Designing a nanobody against a PC4-like protein from Eubacteriales

This site posed a problem of mixed chemistry: aromatic and greasy side chains lay among acidic and basic ones, much of it on loops, so a binder had to cover nonpolar surface while accommodating charges of both signs. The target was a transcriptional coactivator p15 (PC4) C-terminal domain-containing protein from Eubacteriales, possibly just one domain of it. All structures and outcomes here were computed predictions, untested at the bench.

Target sequence: MADIKFLITQELGVLGEGSKGWQKEINLISWNDRKAKLDIRDWGPEHERMGKGVTLSKAEAKELKHLLQDLDLDAMDIG

Starting nanobody: QVQLQESGGGLVQAGGSLRVSCAASGRTSDVAVYAWFRQAPGKEREFLAAMIFDEFTNYGDSVRGRFTISRDYAKNSVDLQLDGLRPEDTAVYYCAADPHVSPRGSDSDADYWGQGTQVTVSS

In silico complex, binder last:
Amino acid sequence: MADIKFLITQELGVLGEGSKGWQKEINLISWNDRKAKLDIRDWGPEHERMGKGVTLSKAEAKELKHLLQDLDLDAMDIG
Amino acid sequence: QVQLQESGGGLVQAGGSLRVSCAASGRTSDVAVYAWFRQAPGKEREFLAAMIFDEFTNYGDSVRGRFTISRDYAKNSVDLQLDGLRPEDTAVYYCAADPHVSPRGSDSDADYWGQGTQVTVSS
Repeated sequence: MADIKFLITQELGVLGEGSKGWQKEINLISWNDRKAKLDIRDWGPEHERMGKGVTLSKAEAKELKHLLQDLDLDAMDIG
Repeated sequence: QVQLQESGGGLVQAGGSLRVSCAASGRTSDVAVYAWFRQAPGKEREFLAAMIFDEFTNYGDSVRGRFTISRDYAKNSVDLQLDGLRPEDTAVYYCAADPHVSPRGSDSDADYWGQGTQVTVSS
């Protein structure tokens, strides 16, 4: 179907597990030889397949960290 | 859960142009890749173009420079502009979509397929 060039430059963690060996992960990824960005997406076993996700610049990741630090997730009505 | 419908096929003279369109409906927010393929009678299905994560584009060698994939958000469609058409471009053109992408590329498999639209190029 299609080739995209990517490199996971640093594995940062697993946010959650799905079915059939899929996981939602947070990593640093270089797309098409560009400087790596923070990336959140679902991955299949052995990283053979990937889903659609989001990529954050350094500035966006810093702001996300700031916003998340102030949340009381246990008090929020989320699933 | 994703439905795809191609349109825009038809008869065109060699050297001409045609635009085929792939309308997508259903759970399209989860689609990671849209792709166009074609298949002529007695031949294997051929990869033409893909749009991955609404950003990256890739083209088959036989159509590079002549075909252009684009996204129309207003119509929720993925279009393929066919320029410089030749009789050997005659085929049924198929739209495909998948919620996942294989990094090495698989040129034959996708979760969702349209029914196809016929393009016929006369000499």

Numbering runs sequentially along each chain, without an antibody scheme. At the outset, the binder's CDR2 lay against the target's Ile4, Trp31, Met50 and Lys52, while CDR3 reached the target's Phe6, Trp22, Arg49 and Met50. Each round made swaps in the binder and was compared with the best design so far, the template.

Our model suggested that the round 1 swaps, Asp30Ser in CDR1 and Asn58Lys in CDR2, enhanced recognition of the target. Asn58 had only grazed the target's Ala2 and Asp3, whereas the longer, positive lysine formed a salt bridge with Asp3. Ser30 gave up a faint contact with the target's Lys52. Engaging Asp3 plausibly helped, though neither swap was tried alone. Both entered the template.

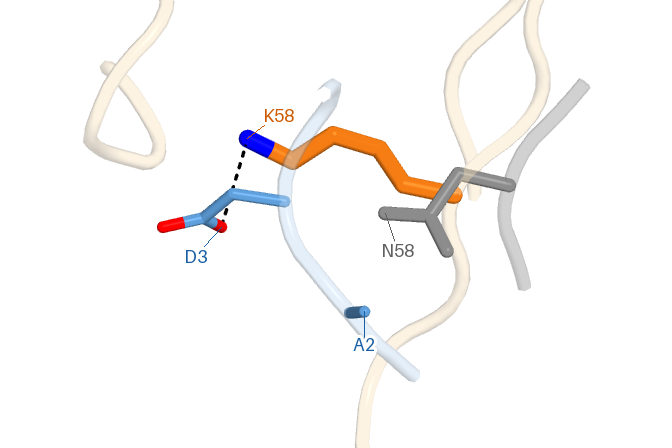
Asn58Lys beside the target's Ala2 and Asp3, with the old side chain gray, the new one orange and target residues blue. These views use one predicted model apiece and draw its polar contacts as dashes; the text goes by what most predictions agree on, which may be fewer bonds.

Round 2 made His100Tyr, Val101Tyr and Pro103Thr in CDR3, leaving predicted affinity higher than before. Tyr100 kept histidine's packing on the target's Trp22 and Met50 and traded a hydrogen bond to Arg49 for packing on Arg49 and Gly51. Tyr101 retained the backbone hydrogen bond with the target's Met50 and also reached Ile4. Thr103 stayed on the target's Phe6 and hydrogen-bonded to the backbone of His47 and Glu48, probably because threonine offers a hydroxyl and a backbone NH that proline lacks. All three were kept.

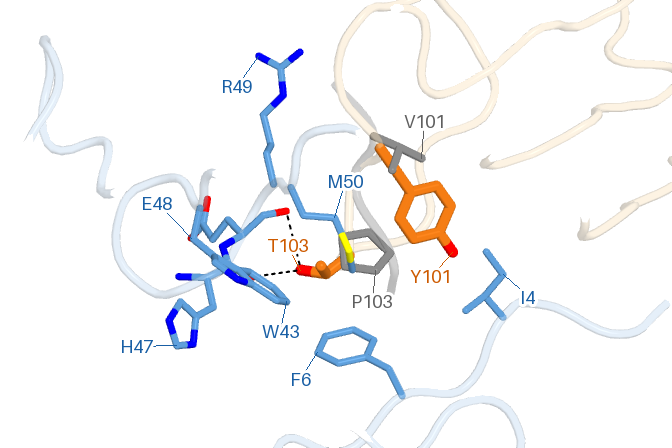
Pro103Thr and Val101Tyr near the target's Ile4, Phe6, His47, Glu48 and Met50.

With Glu55Arg in CDR2 and Pro99Thr in CDR3 installed in round 3, the nanobody was expected to prove a superior binder. Glu55 had merely brushed the target's Arg34. Arginine laid its long side chain on the target's Trp31 and hydrogen-bonded to its Thr55, gains that apparently outweighed sitting near the target's positive Arg41. Binder position 99 stayed marginal, and Tyr100 lost its packing on the target's Met50 and Gly51. This design became the template.

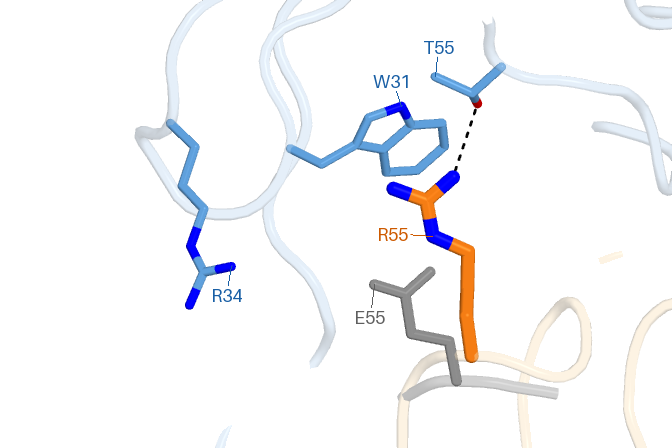
Glu55Arg with the target's Trp31, Arg34 and Thr55.

In round 4, the model suggested that Arg55Ala and Thr103Arg hindered recognition. Alanine was too short to keep arginine's contacts with the target's Trp31 and Thr55. Arg103 still packed on the target's Phe6 and Glu48, but lost threonine's side-chain hydrogen bonds to the target backbone. Either loss could have been responsible, and the template stood.

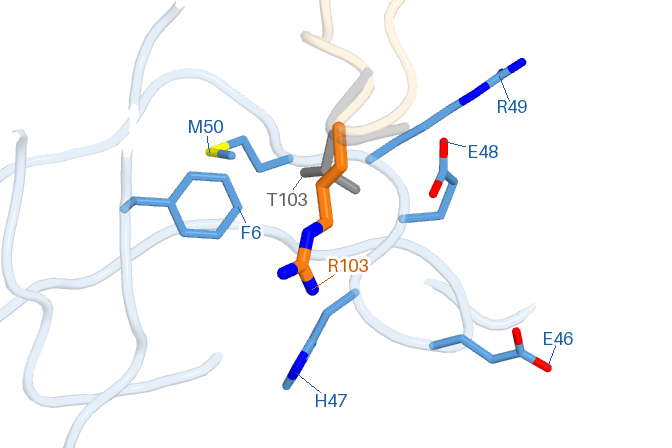
Thr103Arg near the target's Phe6, His47 and Glu48.

Round 5 tried Tyr101Val and Ser106Ile in CDR3, which left modelled affinity lower than before. Valine preserved the backbone bond with the target's Met50 but lost the ring's packing on Ile4 and Met50. Neither residue at binder position 106 made steady contact, so the missing tyrosine seemed the likelier cause. Both swaps were dropped.

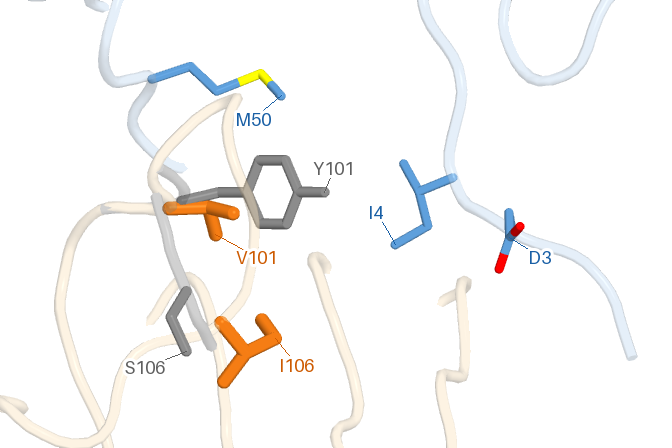
Tyr101Val and Ser106Ile with the target's Asp3, Ile4 and Met50.

Carrying Ser29Leu in CDR1 plus Thr99Pro and Ser102Arg in CDR3, the round 6 design was predicted to be an inferior binder. Binder positions 29 and 99 only skimmed the target before and after. Ser102 had been similarly peripheral, while arginine brought a positive charge near the target's Arg49. These contacts did not clearly identify a cause, and nothing was kept.

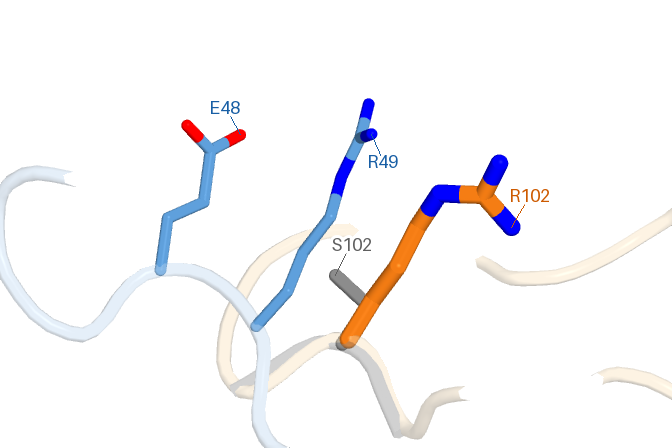
Ser102Arg beside the target's Glu48 and Arg49.

Our model suggested that Phe56Ser and Tyr59Arg in CDR2, together with Tyr101His, severely hindered recognition in round 7. No reliable binding mode emerged. In the template, Phe56 had covered the target's Ile4 and Trp31, Tyr59 its Met1, and Tyr101 its Ile4 and Met50. Making all three more polar probably removed too much nonpolar packing, and the variant was discarded.

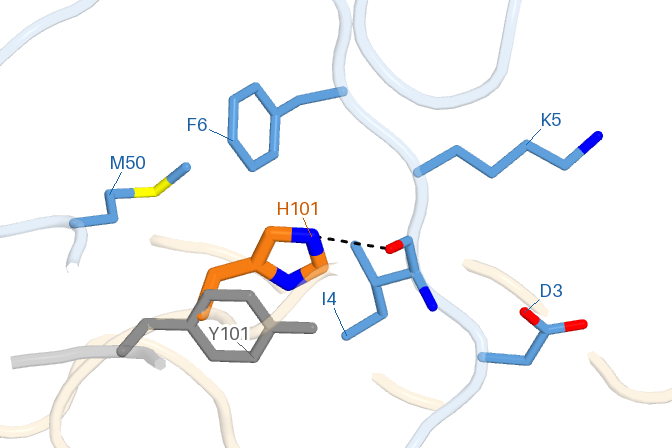
Tyr101His near the target's Asp3, Ile4 and Met50.

Round 8 paired Phe56His with Arg104Lys in CDR3, and predicted affinity fell. Lysine preserved arginine's packing and salt bridge with the target's Glu48. The smaller, more polar histidine still touched the target's Ile4 but no longer Trp31, and the binder's Arg55 lost its hydrogen bond to the target's Thr55. That pointed toward position 56, without isolating it. The template was unchanged.

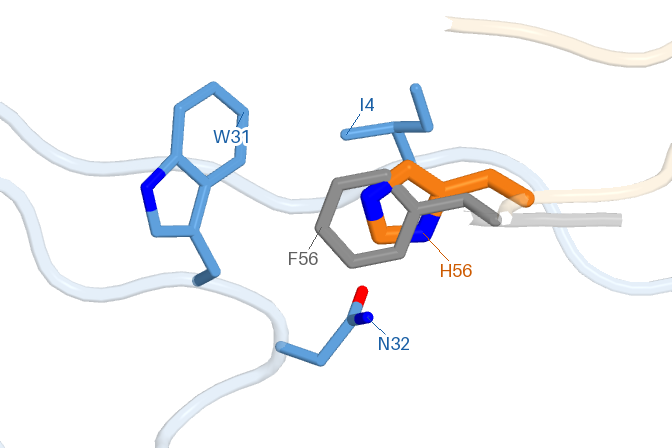
Phe56His with the target's Ile4, Trp31 and Asn32.

With Ser102Arg and Asp107Thr in CDR3, round 9 was expected to give a roughly equivalent binder. Arg102 again sat near the target's Arg49, and binder position 107 made no steady contact either way. The like charge therefore looked tolerable, and a weak explanation by itself for round 6. The template stayed.

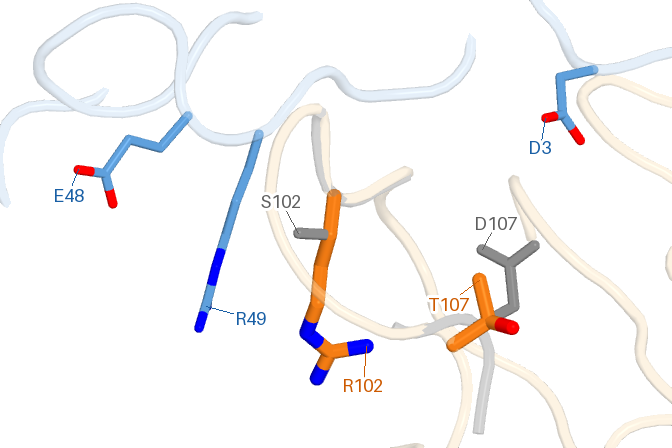
Ser102Arg and Asp107Thr with the target's Asp3, Glu48 and Arg49.

For round 10, the model suggested that Phe53Leu, Arg55Ser and Lys58Ser, all in CDR2, greatly hindered recognition. Leucine kept phenylalanine's packing on the target's Trp31 and Met50 but missed Lys52. Ser55 had no lasting contact, and Ser58 exchanged the salt bridge with the target's Asp3 for a touch on Ala2. The losses may have added up, and none of the swaps was retained.

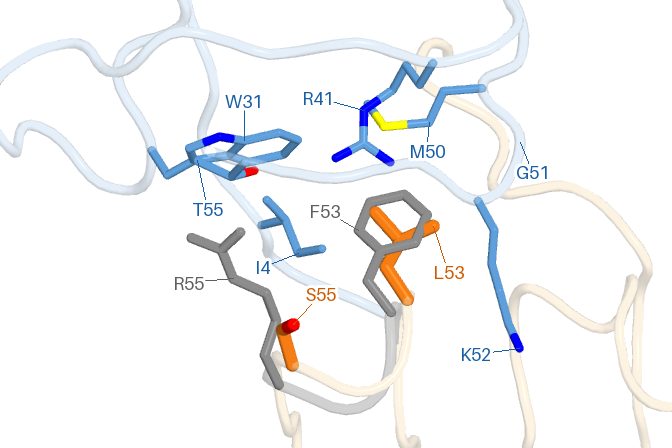
Phe53Leu and Arg55Ser near the target's Trp31, Met50, Lys52 and Thr55.

Round 11 combined Phe53Met, Tyr100Gly and Arg104Ser, leaving modelled affinity far lower. The complex could not be placed with confidence. The swaps removed the ring against the target's Trp31, Met50 and Lys52, the side chain on its Trp22 and Arg49, and the charge paired with its Glu48, so blame could not be apportioned. The template held.

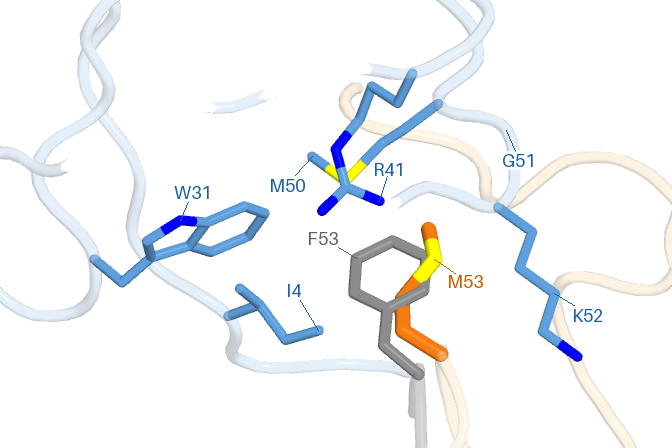
Phe53Met among the target's Trp31, Met50 and Lys52.

With Thr57Pro in CDR2 and Tyr100Ile installed, round 12 was predicted to yield a poorer binder. Isoleucine packed on the target's Trp22 and Arg49 as tyrosine had. Proline lost a glancing contact with the target's Met1, and the binder's Thr103 lost its bond to the target's His47. Such small changes explained little, though proline may have strained the loop. Neither swap was kept.

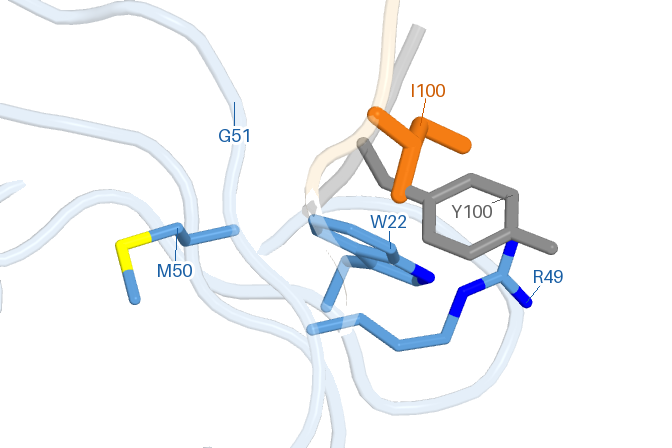
Tyr100Ile with the target's Trp22 and Arg49.

Our model suggested that Lys58Ser, Tyr101Val and Arg104Asp hindered recognition in round 13. Ser58 again touched the target's Ala2 instead of Asp3, and Val101 again lost packing on its Ile4 and Met50. Asp104 replaced a salt bridge with a negative charge beside the target's Glu48, a likely repulsion. The template remained.

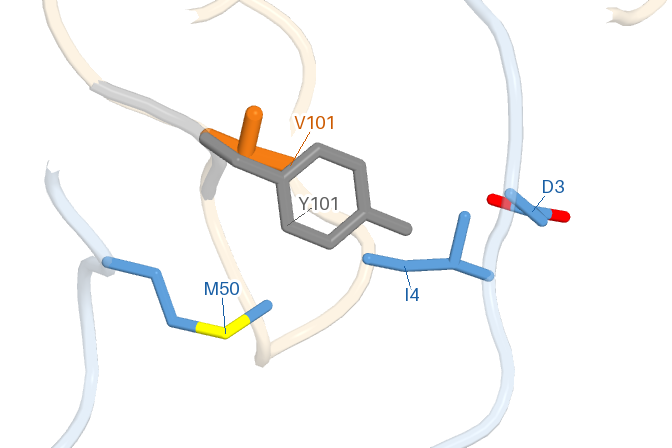
Tyr101Val beside the target's Asp3, Ile4 and Met50.

Round 14 made Phe53Lys and Tyr59Phe, and predicted affinity dropped sharply, with no trustworthy docking arrangement. Binder position 59, which had packed on the target's Met1, lost only a hydroxyl. Lysine looked more disruptive, since it put a charge where a ring had rested on the target's Trp31 and Met50, close to its positive Lys52. Both were set aside.

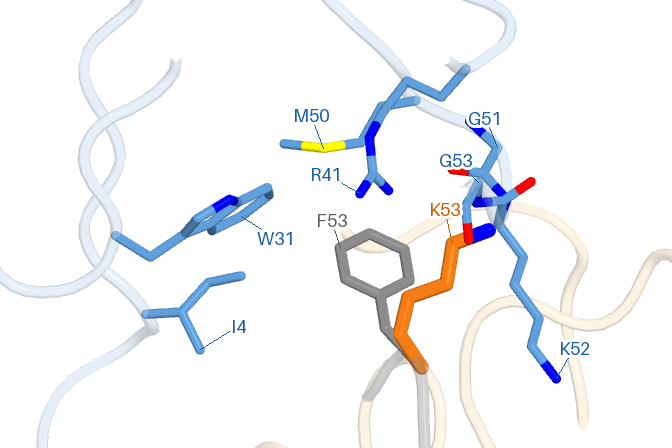
Phe53Lys, laid onto the earlier design's pose, near the target's Trp31, Arg41, Met50 and Lys52.

With Ser29Phe and Phe53Gly, the round 15 design was expected to be a far inferior binder. Again no dependable complex was obtained. Ser29 had hardly reached the target's Lys52, whereas glycine erased the side chain spanning its Trp31, Met50 and Lys52, probably the greater harm. The template was retained.

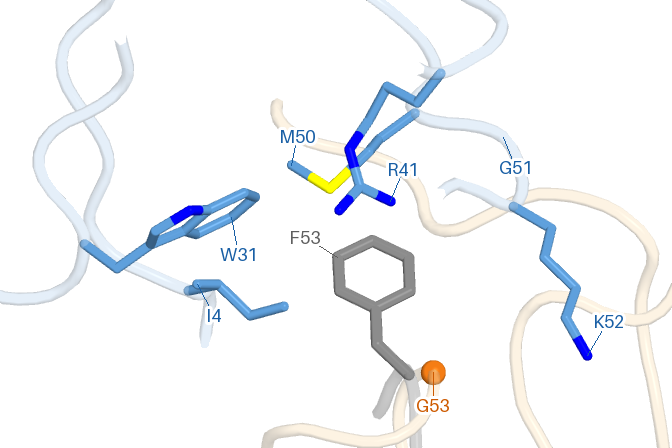
Phe53Gly with the target's Trp31, Met50 and Lys52.

In round 16, the model suggested that Ser29Leu, Lys58Ser and Ser106Val enhanced recognition. Leu29 remained peripheral. Ser58 gave up the salt bridge but this time packed on the target's Asp3 and hydrogen-bonded to it. Val106, where serine had made no steady contact, added a backbone hydrogen bond to the same aspartate. Asp3 apparently did not require a charged partner, though no single swap could be credited. All three were kept.

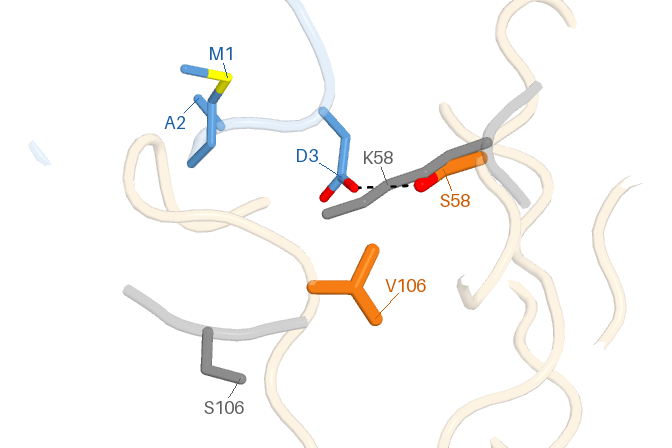
Lys58Ser and Ser106Val with the target's Met1, Ala2 and Asp3.

That design was the best overall, with a confidently modelled interface and predicted binding far better than the start.

Final nanobody: QVQLQESGGGLVQAGGSLRVSCAASGRTLSVAVYAWFRQAPGKEREFLAAMIFDRFTSYGDSVRGRFTISRDYAKNSVDLQLDGLRPEDTAVYYCAADTYYSTRGVDSDADYWGQGTQVTVSS

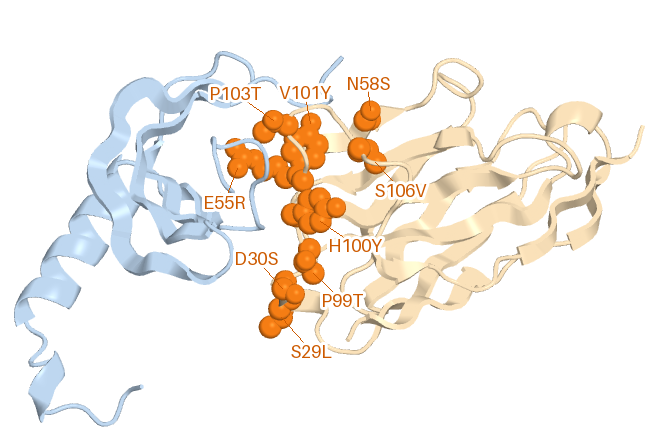
The whole final complex, with the target pale blue, the binder pale orange and side chains that differ from the start as orange spheres.

The predictions favored aromatic cover for the target's Ile4, Trp31 and Met50, supplied by the binder's Phe53, Phe56 and Tyr101, with Tyr100 against the target's Trp22 and Arg49. Around that core, they favored a long arginine at binder position 55 for the target's Trp31 and Thr55, Thr103 for its Phe6 and the Glu48 backbone, and Arg104 for the Glu48 charge. The binder's Asp54 paired with the target's Lys52, although it was never varied. The target's Asp3 suited either a salt bridge or hydrogen bonds, with binder position 58 as a main partner.

Since swaps always came in groups, individual assignments remain inferences. The predictions argued most strongly against replacing the binder's Phe53, as every variant lacking it fared far worse. They also disfavored smaller or more polar residues at binder positions 56 and 101, short side chains at 55, and an acid facing the target's Glu48.